# Side-chain swaps in a minibinder against a clostridial winged helix protein

The surface covered by the binder is a helical stretch near the C-terminus of a winged helix DNA-binding protein from Clostridium. It is rich in acidic side chains, with hydrophobic residues set among them. The binder, a 70-residue minibinder, lays two helices against it. All structures here come from modelling, and all effects on binding are predicted by scoring those models, with nothing measured.

Target sequence: MKNYLDNMNLVDLISEMHKILRNKVNNVWDKNNIEKINQTESHILGILGREKRTVAELSRDINISRQAAHKCVQNLIERGYLTVEGREGNNKEKLVRLTVKGEKCNDDMLFIKQEIEAEIIEEIGESSVEIIKLLLKKKWID

Starting binder: MSEEIEKLRKKIRRIEYMLRFIQQLIRRVEDSGDDSDEARYRLERYRDYYRMYRSKYRRVRRALREAEAR

Each candidate is made from the best design so far and compared with it.

## Around target Phe111 and Ile121

The first swap, Y49K in helix 2, is predicted to be helpful. Binder Tyr49 rests against target Phe111 and hydrogen-bonds to Asp108. Lysine gives up that bond but still reaches the ring, and its positive charge plausibly suits the acidic surroundings. Lys49 is carried forward.

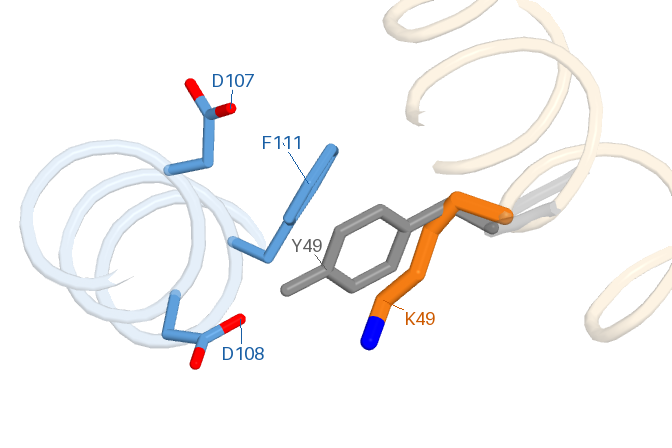
Y49K beside target Asp107, Asp108 and Phe111, with the old side chain in gray, the new one in orange and target residues in blue. Here and below, any dashes link polar atoms that lie close in one sampled model; the text follows the consensus of the predictions, so the two can differ.

Combining Y17I and L25Y in helix 1 is predicted to be very damaging. Binder Tyr17 hydrogen-bonds to target Glu117 and lies over Ala118 and Ile121. Isoleucine keeps the nonpolar contacts and touches Glu122, but loses Glu117. Binder Leu25 meets target Phe111, whereas tyrosine there finds no lasting partner, and binder Phe21 also leaves Leu110 and Phe111. New salt bridges from binder Lys10 and Arg14 do not compensate, and both swaps are dropped.

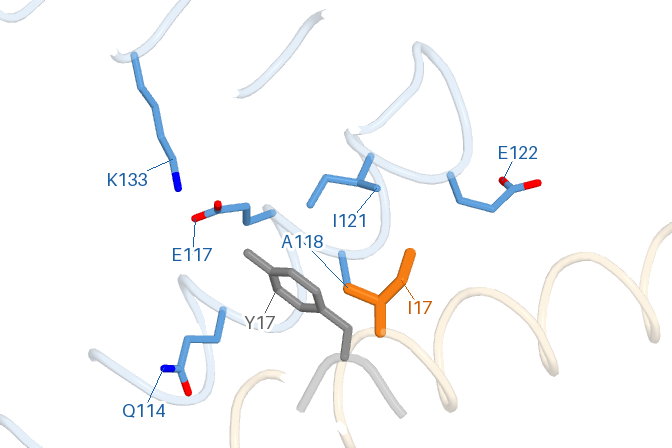
Y17I with target Gln114, Glu117, Ala118, Ile121 and Glu122.

Y17I alone ranks lower and is rejected. Isoleucine again touches target Ala118 and Ile121, but has neither the reach nor the hydroxyl to engage Glu117, which probably explains the cost. The steeper fall of the previous candidate suggests that L25Y adds a penalty in that pairing.

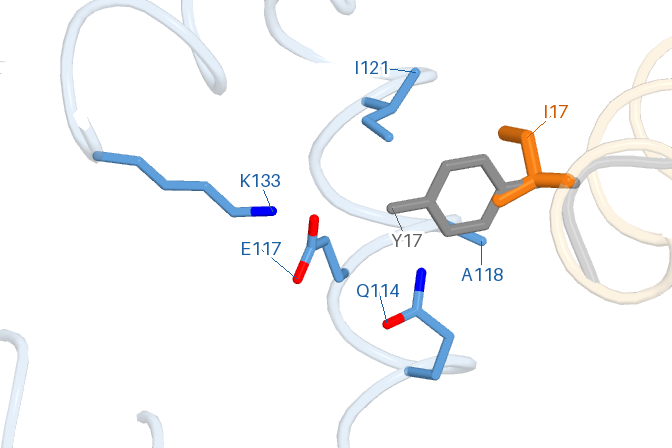
Y17I near target Glu117, Ala118 and Ile121.

## The acidic ends and the outlying positions

With R14N in helix 1 and R45Q in helix 2, the candidate is inferior by the score. Binder Arg14 lies along target Ala118, Glu119 and Glu122, forming a salt bridge with Glu119, while asparagine reaches only Ala118. Binder Arg45 bridges to target Glu103 and Asp107, and glutamine holds neither, although binder Arg42 picks up Asp107. Lost charge and reach are likely causes, but the two swaps cannot be separated. Neither is kept.

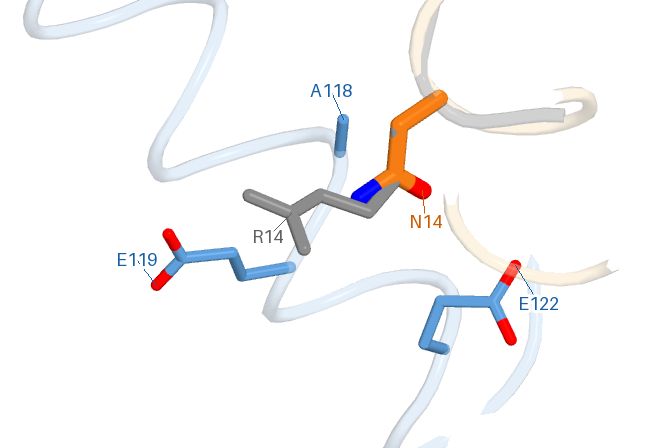
R14N opposite target Ala118, Glu119 and Glu122.

R14I in helix 1, together with E38S in helix 2, is predicted to be advantageous. Binder Ile14 gives up the salt bridge yet fits against target Glu115, Ala118, Glu119 and Glu122. The methyl group of alanine and the hydrocarbon stems of glutamates can evidently seat a nonpolar side chain. Ser38 grazes target Glu103, where Glu38 has no stable contact, and removing an acid may ease repulsion. Binder Lys10 and Lys56 also gain salt bridges to target Glu123 and Glu115, while a few tyrosine contacts lapse. Both swaps are carried forward, with their separate contributions unknown.

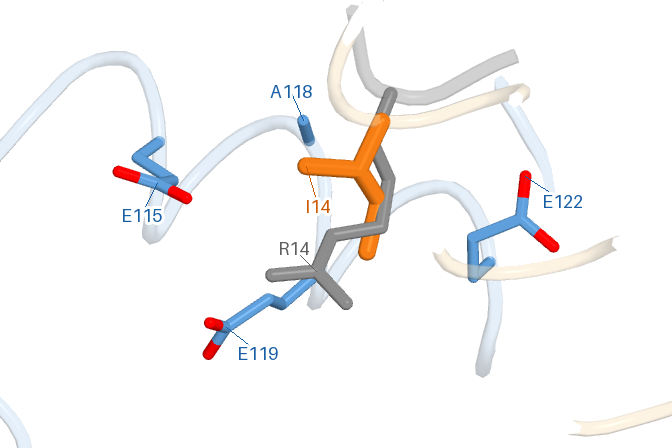
R14I among target Glu115, Ala118, Glu119 and Glu122.

The pair Q24N in helix 1 and A69G at the end of helix 2 is predicted to be harmless, though no improvement. Neither binder position engages the target before or after shortening, and the best design so far stands.

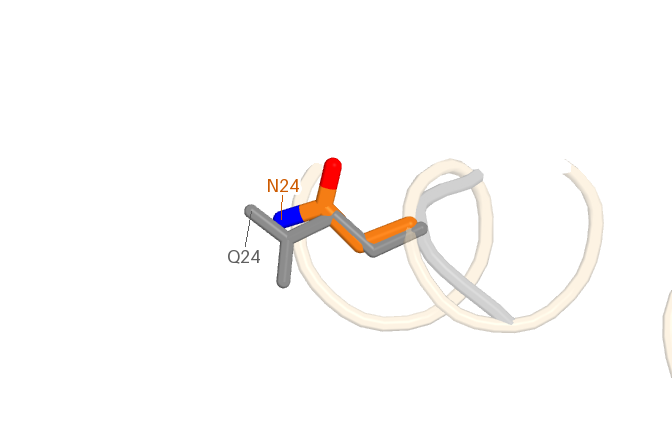
Q24N, with no target residue close enough to draw.

Making I14T and F21M in helix 1 gives a candidate that ranks lower. Smaller and more polar than isoleucine, binder Thr14 retains only target Ala118, just as asparagine does. Binder Phe21 spans target Leu110, Phe111 and Gln114, of which methionine keeps only Gln114. Binder Leu25 shifts from Phe111 to Leu110, and the Lys56 salt bridge disappears. Thinner packing may be responsible, though neither swap is isolated, and both are discarded.

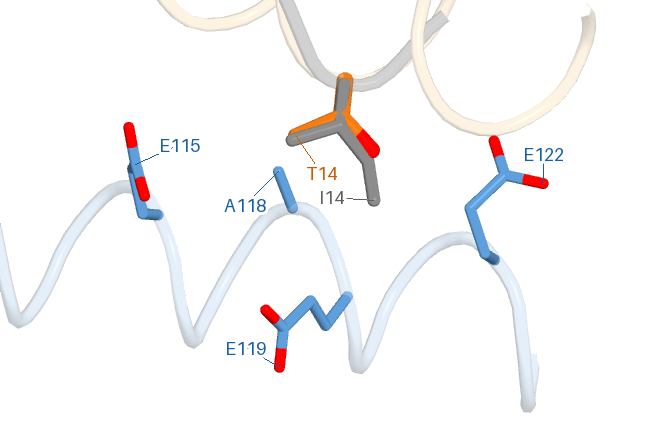
I14T facing target Glu115, Ala118, Glu119 and Glu122.

R9Q, early in helix 1, leaves the ranking essentially unchanged. Neither arginine nor glutamine makes a consistent target contact here, so this positive charge seems dispensable. The swap is not adopted.

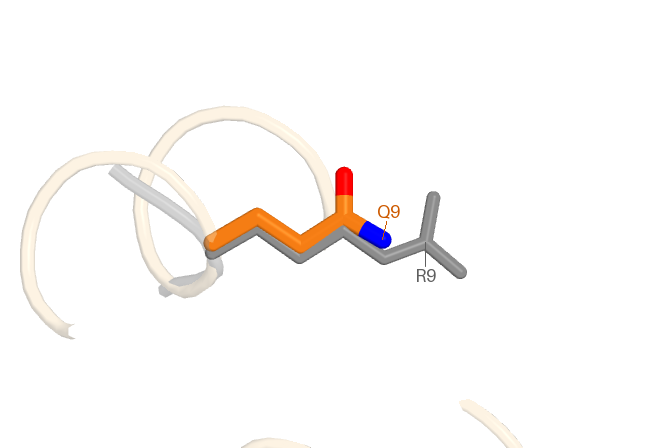
R9Q, with no target residue within drawing range.

E44Q and E68L in helix 2 are predicted to be tolerated, without gain. Both binder positions stay clear of the target, suggesting that removing negative charge achieves little away from the interface. The glutamates remain.

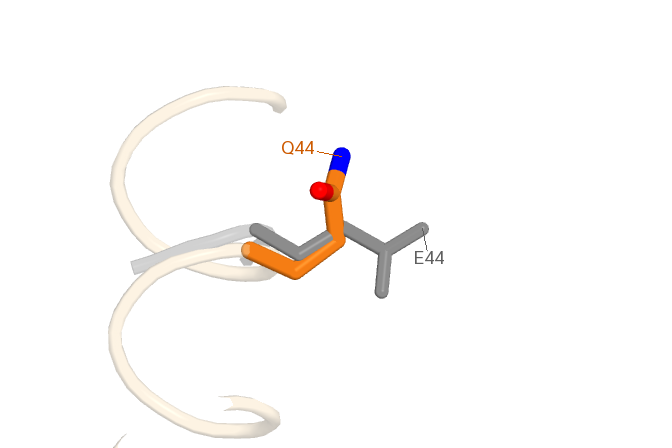
E44Q, with no target residue near enough to be shown.

## Along the site from target Val100 to Glu122

A candidate carrying F21K in helix 1 and Y41R in helix 2 is superior by the score. Binder Lys21 abandons the phenylalanine's contacts with target Leu110 and Phe111 and only brushes Gln114. Arg41 preserves the tyrosine's contact with target Val100 and adds a salt bridge to Glu103. Elsewhere, binder Leu25 moves from Phe111 to Leu110, Tyr17 trades Gln114 for closer contact with Glu117, and Arg45 settles against Asp107. The new salt bridge and extra positive charge could account for the gain, but neither swap is tested alone. Both are carried forward.

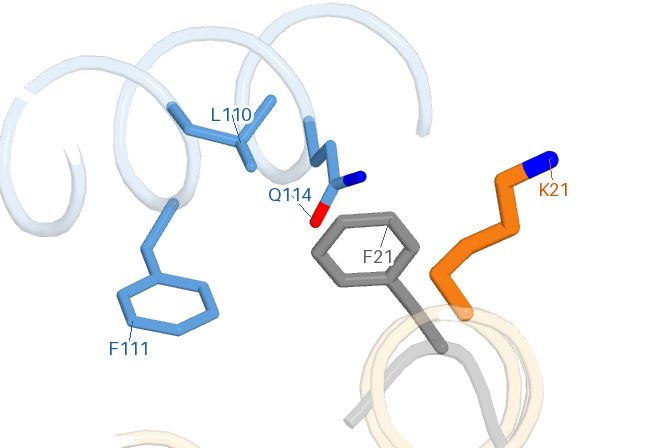
F21K beside target Leu110, Phe111 and Gln114.

R59E in helix 2 scores about level with the best design so far. The binder residue is out of contact with either charge, which probably explains why even a reversal is tolerated. Arg59 stays.

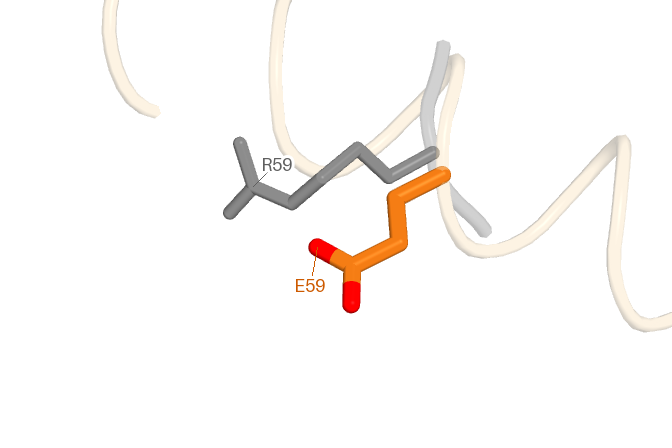
R59E, with no target residue close enough to appear.

Y17A in helix 1 with R45H in helix 2 is predicted to be harmful. Binder Ala17 loses target Glu117 and Ile121 and scarcely reaches Ala118. His45 replaces the arginine's salt bridges to target Glu103 and Asp107 with hydrogen bonds to Asp107 and Asp108. Binder Lys49 gains a salt bridge to Asp108 and Leu25 regains Phe111, but these apparently fail to offset the losses. The pair is rejected.

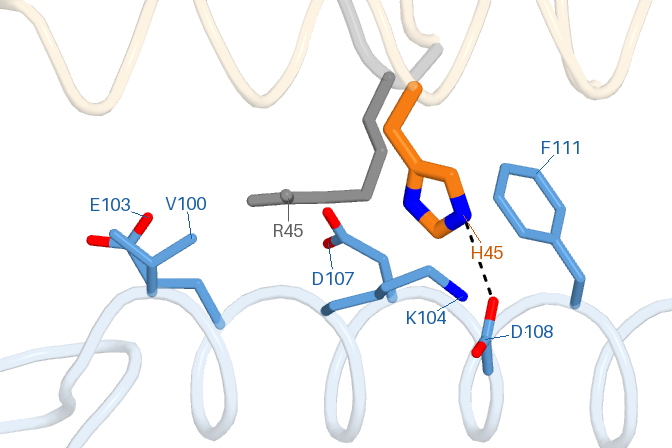
R45H with target Glu103, Lys104, Asp107 and Asp108.

The conservative swap R42K in helix 2 makes no appreciable difference to the score. Binder Arg42 only skims target Asp107, whereas lysine forms a salt bridge with it. The contacts do not explain why this brings no gain, and Arg42 is retained.

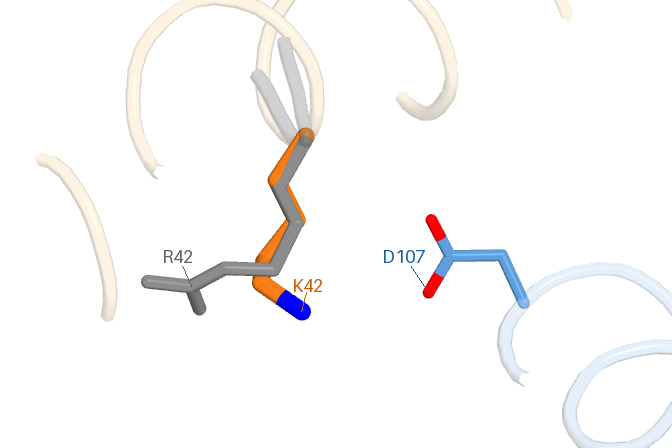
R42K next to target Asp107.

R13T and L25Q, both in helix 1, together rank lower. Binder Thr13 still touches target Glu122 but cannot make the arginine's salt bridge, and the bridge from binder Lys10 to Glu123 goes too. Polar Gln25 makes only glancing contact with target Leu110 and Gln114, where leucine sits against Leu110. Binder Tyr46 gains a hydrogen bond to Asp107. Either the lost charge pairing or the looser packing could explain the decline, and neither swap is kept.

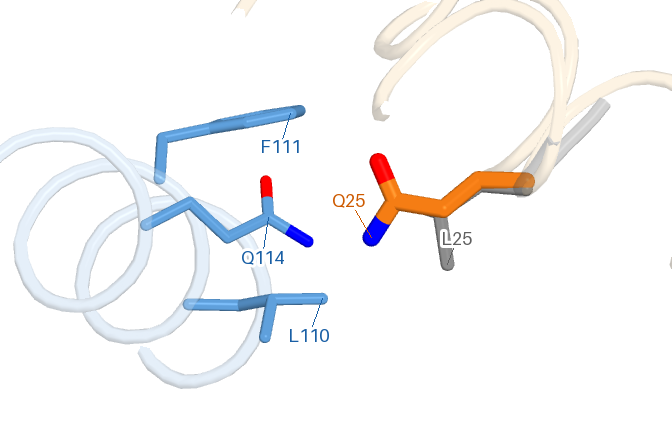
L25Q near target Leu110, Phe111 and Gln114.

## The patch at target Glu103 and Asp107

The helix 2 swaps R41F and R45K produce a candidate that is far inferior by the score. Binder Phe41 keeps target Val100 but has no charge to offer Glu103. Lys45, although positive, loses the arginine's bridges to Glu103 and Asp107 and touches only Lys104. The hydrogen bond from binder Ser38 to Glu103 also breaks. Leaving this acidic patch without those partners is the likely cause, and both arginines stay.

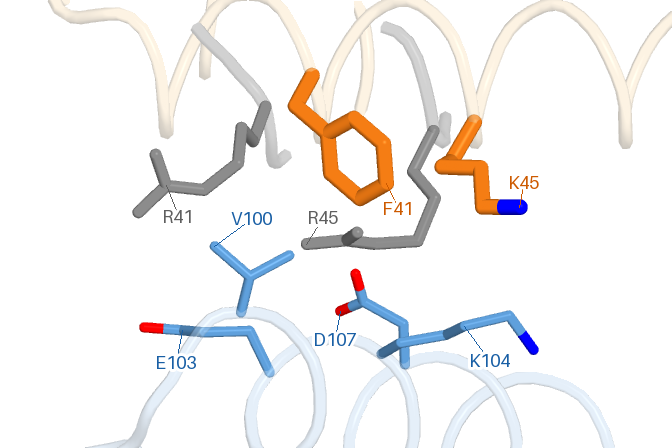
R45K and R41F with target Val100, Glu103, Lys104 and Asp107.

On its own, R45H in helix 2 is predicted to be damaging. Binder His45 touches target Lys104 and Asp107 and hydrogen-bonds to Asp107 and Asp108, but it is shorter than arginine, mostly uncharged, and misses Glu103. This isolated comparison suggests that its hydrogen bonds are a poor exchange for the salt bridges. Lysine and glutamine, each tried with another swap, also fail to make those bridges. Arg45 remains.

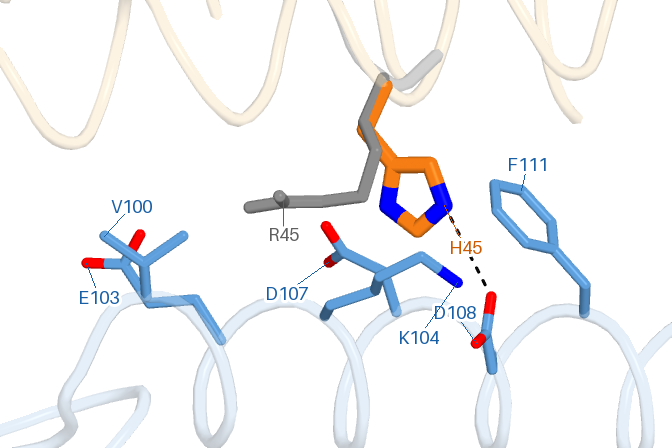
R45H among target Glu103, Lys104, Asp107 and Asp108.

## The assembled interface

The best design overall is the one that introduces F21K and Y41R on top of Y49K, R14I and E38S. It ranks far higher than the starting binder, and its interface is predicted with confidence.

Final binder: MSEEIEKLRKKIRIIEYMLRKIQQLIRRVEDSGDDSDSARRRLERYRDKYRMYRSKYRRVRRALREAEAR

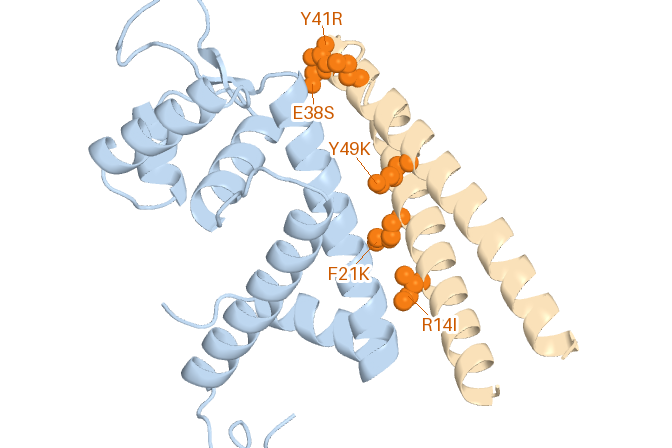
The final complex, with the target in pale blue, the binder in pale orange and side chains that differ from the start as orange spheres.

The predictions favor long, positive side chains at both acidic ends of the site. At one end, binder Arg45 spans target Glu103 and Asp107, while Arg41 covers Val100 and joins Ser38 in holding Glu103. At the other, binder Lys10 and Arg13 pair with target Glu123 and Glu122.

Between these ends, the favored designs rely largely on packing. Binder position 17 suits tyrosine, which both covers target Ala118 and Ile121 and bonds to Glu117. Position 14 accepts isoleucine over Ala118, and position 25 keeps leucine against Leu110. Binder Met18, Ile22 and Tyr46 surround target Phe111, and Tyr53 bonds to Glu115, although none of these is varied. Lysine is preferred to tyrosine at position 49 and is acceptable at position 21 alongside Arg41.

The predictions argue most directly against isoleucine at binder position 17 and histidine at 45. Paired swaps also warn against alanine at 17, small polar residues at 14, tyrosine or glutamine at 25, and replacing the arginines at 13, 41 and 45. Swaps at positions that do not reach the target offer no predicted gain.